Antibody side chains at the surface of a Rieske domain

The surface this binder covers is a patch of short strands and loops on a bacterial Rieske domain-containing protein. Glutamates are scattered across it, among glycines, prolines and valines. The binder is an antibody Fv, made of a heavy and a light variable domain. All structures and binding changes here are computed predictions, not laboratory measurements.

Target sequence: MDDGFVRIASLAEVPDGEMRAYDLVAGRVALAHVENEMFAFSDECTHEGCSLAEGVLGEQEETVVCPCHGSEFDLRSGEPVEGPAEDPVPVFAVRVTDGWIEVRPATEA

Starting binder: VH: QVQLVQSGAEVKKPGASVKVSCKAFGYTFSDVKIHWVRQAPGQGLEWVGWIFTGNGTTNYAQKFQGRVTMTRDTSISTAYMELSRLRSDDTAVYYCARMIQGSRGLAIWGQGTMVTVSS VL: DIQMTQSPSSVSASVGDRVTIACRASESISNLLNWYQQRPGKAPQLLIYAASKLQSGVPSRFSGSGSGTDFTLTINSLQPEDFATYYCQQSRRFPLTFGGGTKLEIK

This is the structural model for those sequences.
Amino acid sequence: MDDGFVRIASLAEVPDGEMRAYDLVAGRVALAHVENEMFAFSDECTHEGCSLAEGVLGEQEETVVCPCHGSEFDLRSGEPVEGPAEDPVPVFAVRVTDGWIEVRPATEA
Amino acid sequence: QVQLVQSGAEVKKPGASVKVSCKAFGYTFSDVKIHWVRQAPGQGLEWVGWIFTGNGTTNYAQKFQGRVTMTRDTSISTAYMELSRLRSDDTAVYYCARMIQGSRGLAIWGQGTMVTVSS
Amino acid sequence: DIQMTQSPSSVSASVGDRVTIACRASESISNLLNWYQQRPGKAPQLLIYAASKLQSGVPSRFSGSGSGTDFTLTINSLQPEDFATYYCQQSRRFPLTFGGGTKLEIK
Repeated sequence: MDDGFVRIASLAEVPDGEMRAYDLVAGRVALAHVENEMFAFSDECTHEGCSLAEGVLGEQEETVVCPCHGSEFDLRSGEPVEGPAEDPVPVFAVRVTDGWIEVRPATEA
Repeated sequence: QVQLVQSGAEVKKPGASVKVSCKAFGYTFSDVKIHWVRQAPGQGLEWVGWIFTGNGTTNYAQKFQGRVTMTRDTSISTAYMELSRLRSDDTAVYYCARMIQGSRGLAIWGQGTMVTVSS
Repeated sequence: DIQMTQSPSSVSASVGDRVTIACRASESISNLLNWYQQRPGKAPQLLIYAASKLQSGVPSRFSGSGSGTDFTLTINSLQPEDFATYYCQQSRRFPLTFGGGTKLEIK
């Protein structure tokens, strides 16, 4: 029935190797499409709040690089792998169902 | 295979400036941080700062603020560090280095550039 | 700034010995502690990251442990190529800071 997933985009909107950000009630979410896997995380860099979806995927496509100061976060864990950010970004459960990307936002803190 | 290759040794007089280059091979140079670390003779390692090659943003250690300038030229995959108003205690080997994703350690180092400041 | 204190400053040891080097941070750095080896006239080389993980190509005789403020590098069964200076370094936040180094000398 309702498992907390919210449909946020069609798969076609986020081509392989690209990132997009979407505004949800719970906050702005970034999607990253890497090969046949989709990642969802808070679009807000924990350093100074720059949009992570406006950045790039890291050279091995396991990280996202913030466009402002180059803070780098692991796509699976959200842990910073290189500063200046010191705190992780929240990551979210994500799935693709019938060509649609669905995300389960984090429960409120 | 990733490599960082630095420019050659420099001898400078006090008050001068020095500009050290660091050229990257074997990886995409865009959107990485190039760190600079120095080591005075017989001394330990001291972080100078970094430059983010994506947009040229920099972060300098406080003691170098106002004397160091880091730049990059992405068309030739090269980062630069310039230190001005040199004094004798700036005599050191200057290294460029970068982290590899996931390690948070400086895994790739240039060979070092000796900068000697003497009258 | 996070201060890194390394001890001892030097160690004399023989091939085959086990050596332990300590590093203490002035505040918690979680597991964000790296170890480097530097041979004379050469750039430092990363040995261990995240306190305990071996960098690719590093022999298994090197190991690291610790979390928070207290960390240890251990070299089991020293080899001739292990006589060098060792540095710890925190990667919790900028400025990156290094320990003062431990020179490992042949006895």

Binder residues carry H: for the heavy chain or L: for the light chain, and residues without a prefix belong to the target. Numbering is sequential along each chain and follows no antibody scheme. Each design is made from, and compared with, the best one so far, called the template.

Design 1 changes H:Lys33 to Arg in CDR-H1, along with H:Arg98 to Lys and H:Gln101 to His in CDR-H3. This set is predicted to underperform the template, which is the starting binder. The lysine and arginine exchanges preserve charge while altering reach and hydrogen-bonding geometry. Neither binder can be placed reliably on the target, so contacts cannot explain the difference.

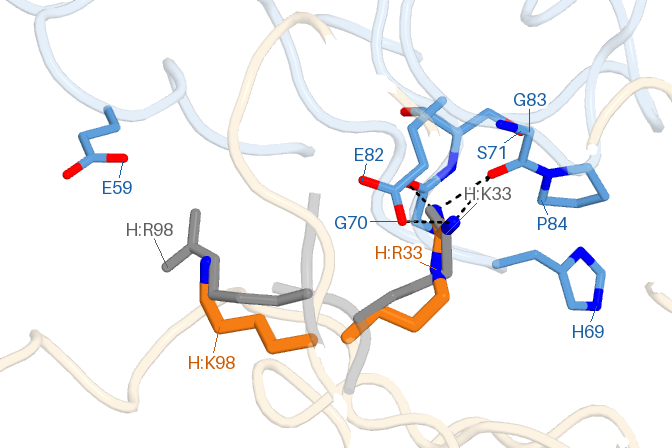
H:Lys33 to Arg and H:Arg98 to Lys near Glu59, Gly70 and Glu82, with old side chains gray, new ones orange and target residues blue. These views use one predicted model apiece and draw its polar contacts as dashes; the description keeps to bonds found in a majority of the models.

Design 2 changes H:Val32 to Glu and H:His35 to Asn in CDR-H1, and L:Arg92 to Gly in CDR-L3. Should these be adopted, the target is expected to be held more weakly. The binding position is again uncertain. Adding an acid and removing a base may suit an acidic surface poorly, but no single substitution can be blamed.

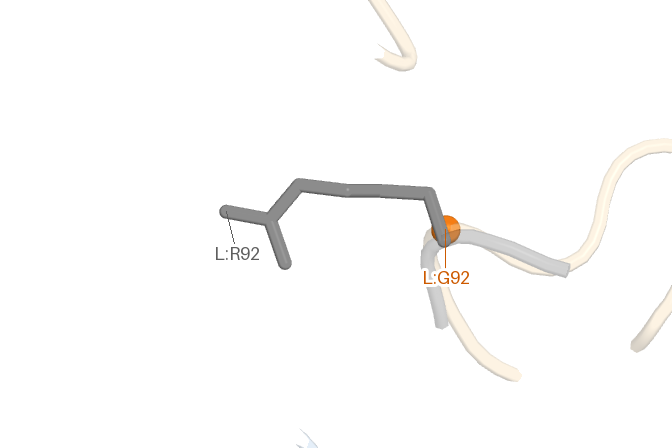
L:Arg92 to Gly, with the old binder superimposed on the new pose and no target residue near enough to draw.

Design 3 changes H:Met99 to Arg in CDR-H3. With the template as the baseline, this greatly raises predicted affinity. With methionine, the binder has no dependable placement. The arginine forms salt bridges with Glu72 and Glu82 and lies against the latter. Its broad, positive guanidinium group can engage neighbouring carboxylates as neutral methionine cannot, which probably anchors the loop. This design becomes the template.

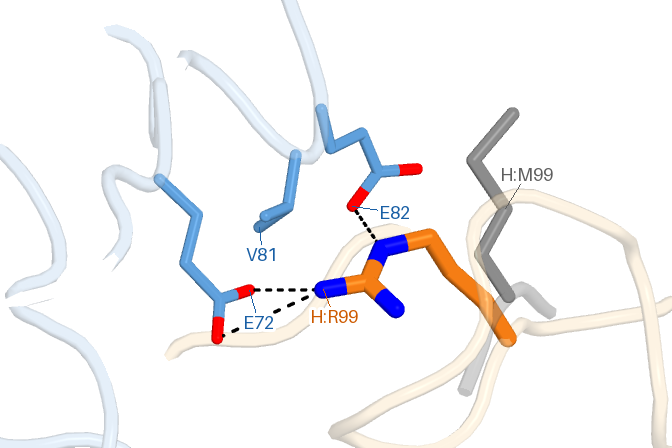
H:Met99 to Arg, with Glu72, Val81 and Glu82.

Design 4 changes H:Arg98 to Tyr in CDR-H3. The modelled interaction loses strength against the template. A salt bridge with Glu59 gives way to a hydrogen bond from the uncharged tyrosine. Other contacts shift too: H:Lys33 loses its hold on His69 and its packing against Gly70, while H:Gln101 trades contact with Gln60 for Glu72. The likely cost is the missing charge beside Glu59, and H:Arg98 stays.

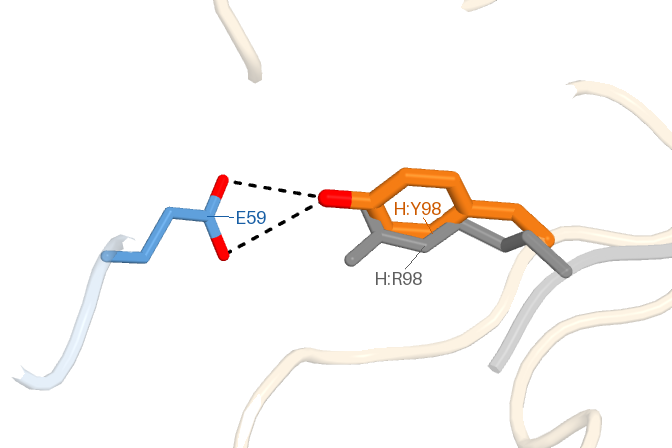
H:Arg98 to Tyr beside Glu59.

Design 5 changes H:Trp50 to Tyr in CDR-H2 and H:Arg104 to Gly in CDR-H3. The pair is expected to improve binding greatly. Either ring only grazes His69 and Pro84, and glycine gives up the arginine's faint contact with Glu79, Pro80 and Val81, so direct contacts explain little. Elsewhere, H:Ile100 now rests against Gln60, and H:Gln101 exchanges some packing for hydrogen bonds from its backbone to Glu59 and Gln60. CDR-H3 may be seated better, though neither substitution can take the credit alone. Both enter the template.

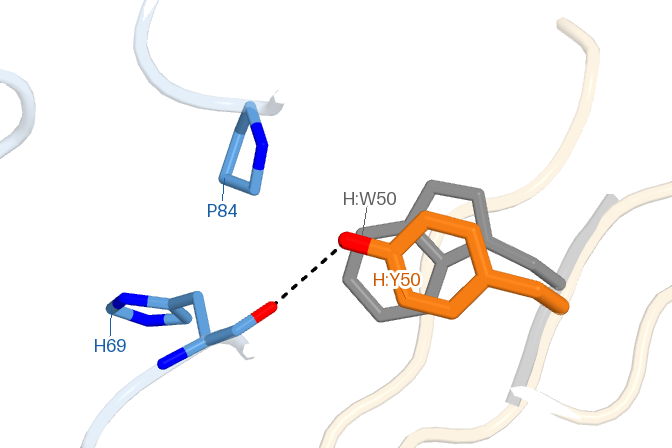
H:Trp50 to Tyr, with His69 and Pro84.

Design 6 changes H:Asn55 to Asp and H:Thr57 to Glu, both in CDR-H2. In the prediction, this set falls far short of the template. The hydrogen bond from H:55 moves from the backbone of Cys68 to that of His69, H:57 still leans on His69, and H:Phe52 loses contact with Cys68. These modest shifts suggest that the larger problem is bringing new carboxylates toward an acidic target.

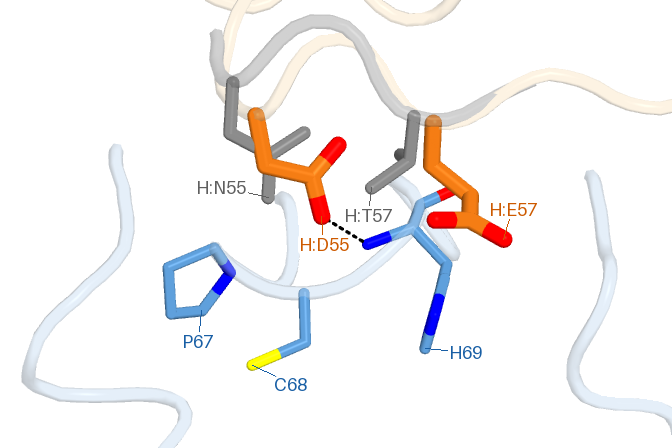
H:Asn55 to Asp and H:Thr57 to Glu, with Pro67, Cys68 and His69.

Design 7 changes H:Lys33 to Gly and H:Gln101 to Asn. If these are adopted, the predicted hold on the target is far weaker. In the template, the lysine pairs with Glu82 and hydrogen-bonds to the backbones of Gly70 and Gly83, while the glutamine fits against Gly58, Glu59, Val65 and Glu72. The variant has no reliable placement. Removing the charged side chain or shortening the amide could each be responsible.

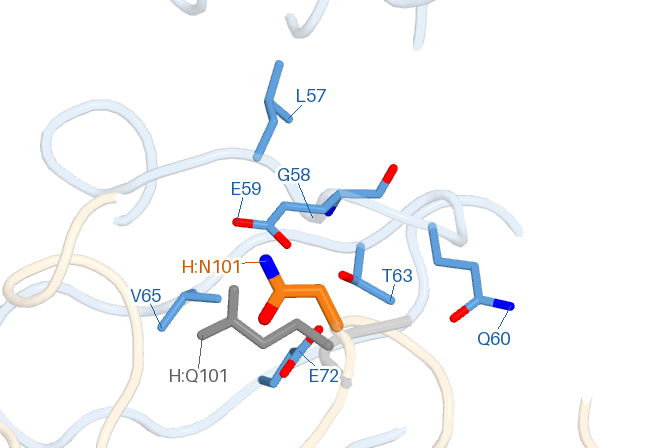
H:Gln101 to Asn, with Gly58, Glu59, Gln60, Val65 and Glu72.

Design 8 changes L:Arg92 to Thr in CDR-L3. Relative to the template, this sharply lowers computed affinity. Arginine lies along Glu86 and hydrogen-bonds to its backbone, whereas threonine makes no lasting contact with the target. H:Gln101 also parts from Val65. A short, neutral side chain seems to lack the reach or charge that this acidic edge favors.

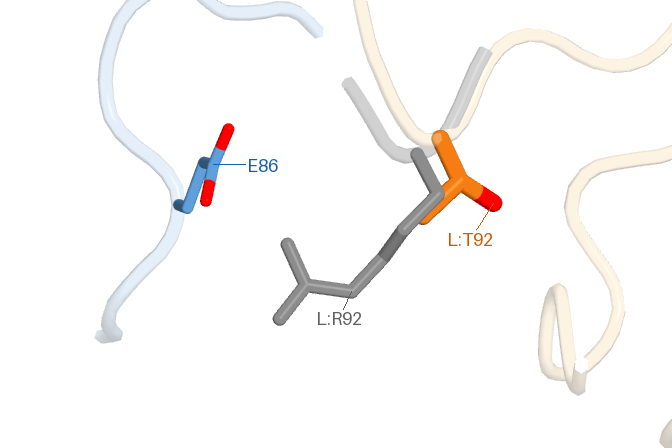
L:Arg92 to Thr beside Glu86.

Design 9 changes H:Thr28 to Ile in CDR-H1, with L:Arg92 to Gly and L:Phe94 to Lys in CDR-L3. The predicted interaction loses much of the template's strength, and its geometry becomes uncertain. H:Thr28 only skims Glu59, but L:Arg92 holds Glu86 and the L:Phe94 ring covers Glu82, Gly83 and Pro84. The light-chain substitutions are therefore the likelier causes, although this design does not separate them.

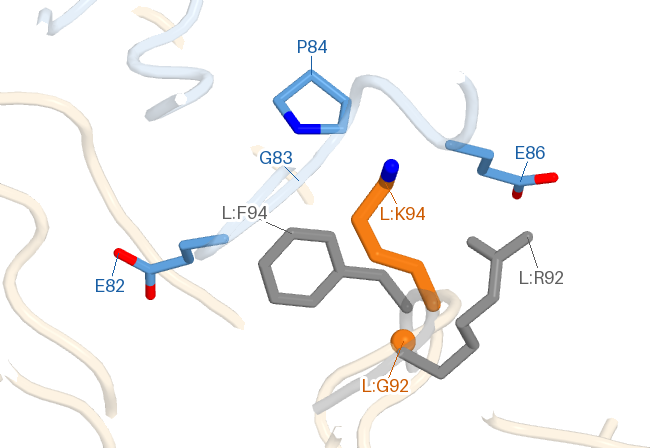
L:Phe94 to Lys and L:Arg92 to Gly, with Glu82, Gly83, Pro84 and Glu86.

Design 10 changes H:Lys33 to Arg, H:His35 to Arg and H:Gln101 to Tyr. Together they are expected to weaken binding severely. In the template, H:Lys33 and H:His35 both engage Glu82. The variant docks differently, with H:Arg33 pairing with Asp16, Glu35 and Glu61, H:Arg35 pairing with Glu35, and H:Tyr101 touching Glu37. The bulkier side chains may not fit the original arrangement. On a target this acidic, new salt bridges alone are poor evidence of a better design.

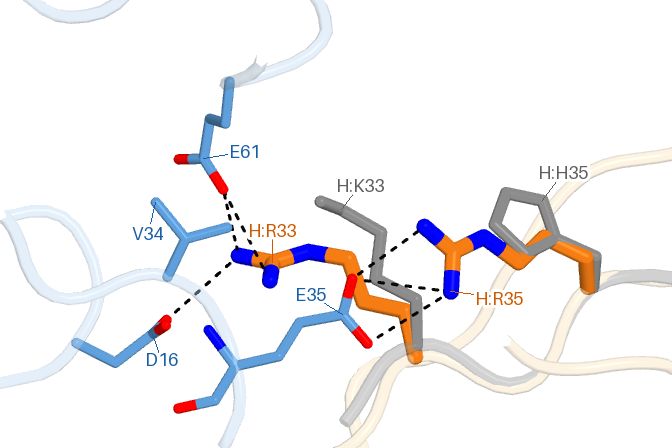
H:Lys33 to Arg and H:His35 to Arg near Asp16, Glu35 and Glu61, with the old binder superimposed on the new pose.

Design 11 changes H:Phe52 to Tyr in CDR-H2, with L:Ser91 to Arg and L:Phe94 to Tyr in CDR-L3. This set is predicted to underperform the template by a wide margin. Where serine hardly reaches Val81, arginine bonds to its backbone and pairs with Glu82, and L:Tyr94 swaps packing against Glu82 for a hydrogen bond. However, H:52 loses Cys68, H:Gln101 loses Val65 and its backbone bond with Gln60, and L:Arg92 loses its bond to Glu86. Extra polar bulk may crowd an already occupied site.

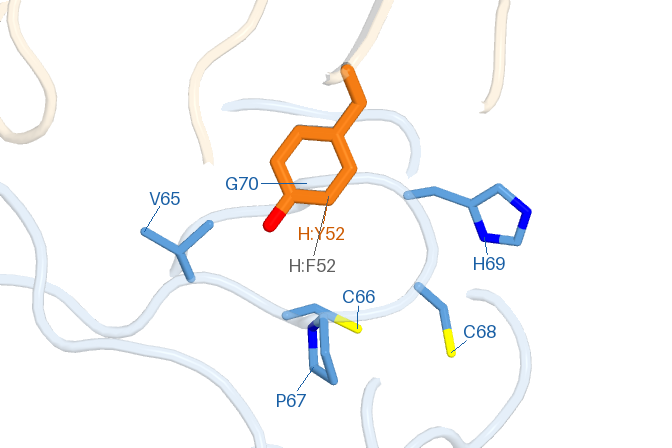
H:Phe52 to Tyr, with Val65, Cys68, His69 and Gly70.

Design 12 changes H:Gln101 to Lys. With this substitution, the target is expected to be held far more weakly. Glutamine nestles among Gly58, Glu59, Val65 and Glu72, with its backbone bonded to Glu59 and Gln60, while lysine leaves no trustworthy complex to inspect. Despite the nearby acids, this CDR-H3 position appears to favor the fit of a neutral amide over a positive charge.

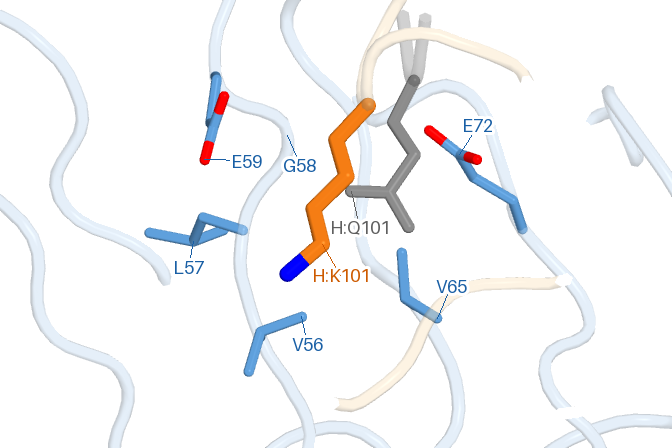
H:Gln101 to Lys, with Gly58, Glu59, Val65 and Glu72.

Design 13 changes H:Ser103 to Arg and H:Gly104 back to Arg in CDR-H3, and L:Leu32 to Tyr in CDR-L1. Against the template, this raises predicted affinity. The serine and leucine only brush the target, whereas H:Arg103 forms a salt bridge with Glu62 and L:Tyr32 hydrogen-bonds to the Pro80 backbone. H:Arg104 makes just glancing contact with Pro80 and Val81. H:Gln101 loses Val65 and its backbone bond with Gln60, but the new interactions plausibly outweigh this, in unknown shares. All three substitutions pass into the template.

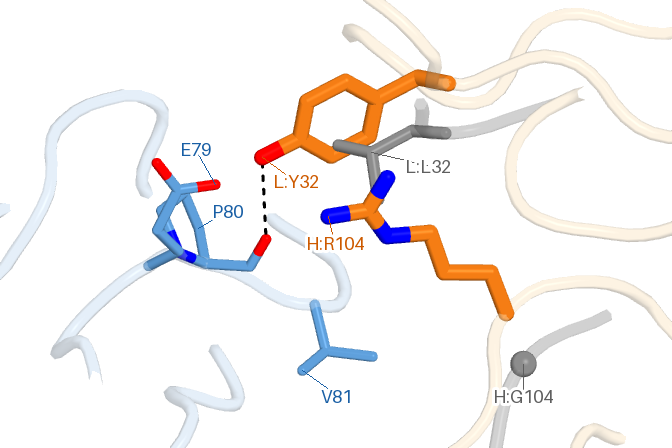
L:Leu32 to Tyr and H:Gly104 to Arg, with Glu79, Pro80 and Val81.

Design 14 changes H:Phe52 to Ile and H:Arg98 to Tyr. The modelled interaction is far weaker than the template's, with no dependable placement. The substitutions remove a flat ring lying across Val65, His69 and Gly70, and the charge that pairs with Glu59. H:Tyr98 is already unfavorable alone in design 4, and branched isoleucine may compound the loss by covering this surface less well.

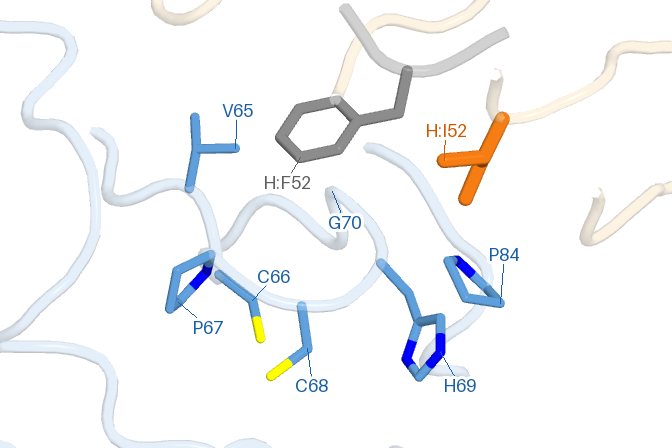
H:Phe52 to Ile, with Val65, His69, Gly70 and Pro84.

Design 15 changes L:Arg92 to Lys. This is expected to leave binding about as it is. Lysine loses the hydrogen bond to the Glu86 backbone and scarcely meets that residue, so the bond itself seems dispensable. Set beside the threonine of design 8, this suggests that a long, positive side chain near Glu86 is what matters. The template keeps arginine.

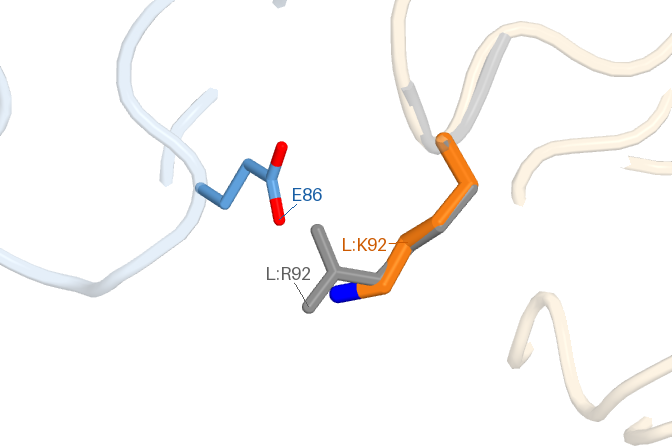
L:Arg92 to Lys beside Glu86.

Design 16 changes L:Tyr32 to Lys. Following this substitution, predicted binding is reduced. Lysine retains the hydrogen bond to the Pro80 backbone, while L:Arg92 loses its bond to Glu86 and H:Lys33 gains contact with Glu82. These contacts do not clearly explain the decline. A rigid ring may present its hydrogen-bond donor, or support neighbouring loops, better than a flexible chain does. Tyrosine stays.

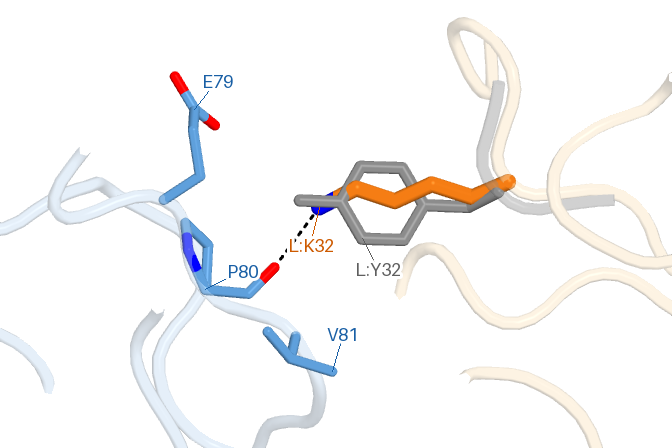
L:Tyr32 to Lys, with Glu79, Pro80 and Val81.

The best overall is design 13, which has a confidently modelled interface and is predicted to bind far better than the start. Its net substitutions are H:Trp50 to Tyr, H:Met99 to Arg, H:Ser103 to Arg and L:Leu32 to Tyr.

Final binder: VH: QVQLVQSGAEVKKPGASVKVSCKAFGYTFSDVKIHWVRQAPGQGLEWVGYIFTGNGTTNYAQKFQGRVTMTRDTSISTAYMELSRLRSDDTAVYYCARRIQGRRGLAIWGQGTMVTVSS VL: DIQMTQSPSSVSASVGDRVTIACRASESISNYLNWYQQRPGKAPQLLIYAASKLQSGVPSRFSGSGSGTDFTLTINSLQPEDFATYYCQQSRRFPLTFGGGTKLEIK

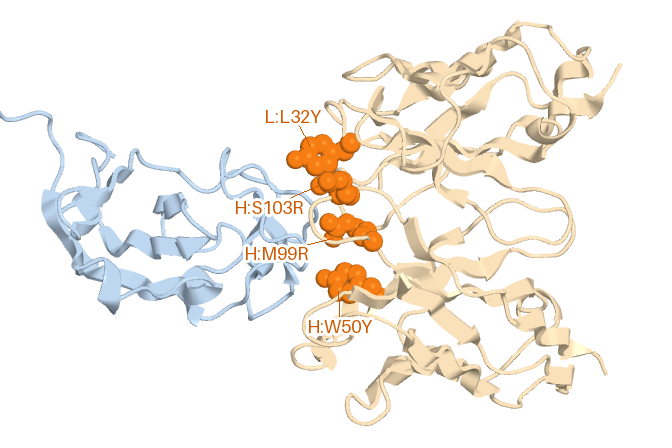
The whole final complex, with the target pale blue, the binder pale orange and side chains that differ from the start as orange spheres.

For this target, the predictions favor positive side chains placed against particular glutamates. The clearest case is H:Arg99 at Glu72 and Glu82, followed by H:Arg98 at Glu59 and either arginine or lysine at L:92 near Glu86. H:Lys33 at Glu82, H:Arg103 at Glu62 and L:Arg93 at Glu86 extend the pattern, though none is tested alone.

Between these charges, the favored design uses rings and neutral polar groups. H:Phe52 covers Val65, His69 and Gly70, L:Phe94 covers Glu82 through Pro84, L:Tyr32 and H:Asn55 bond to exposed target backbone, and H:Gln101 fits beside Gly58 and Glu59. H:Tyr50 is retained, although its own contribution is unresolved.

The predictions disfavor lysine at H:101 or L:32, tyrosine at H:98 and a short, neutral residue at L:92. On the evidence of combined substitutions, they also disfavor acids in CDR-H2, replacing the contacting phenylalanines and adding bulk around Glu82. Positive charge appears to help where it reaches a glutamate without displacing a side chain that already fits.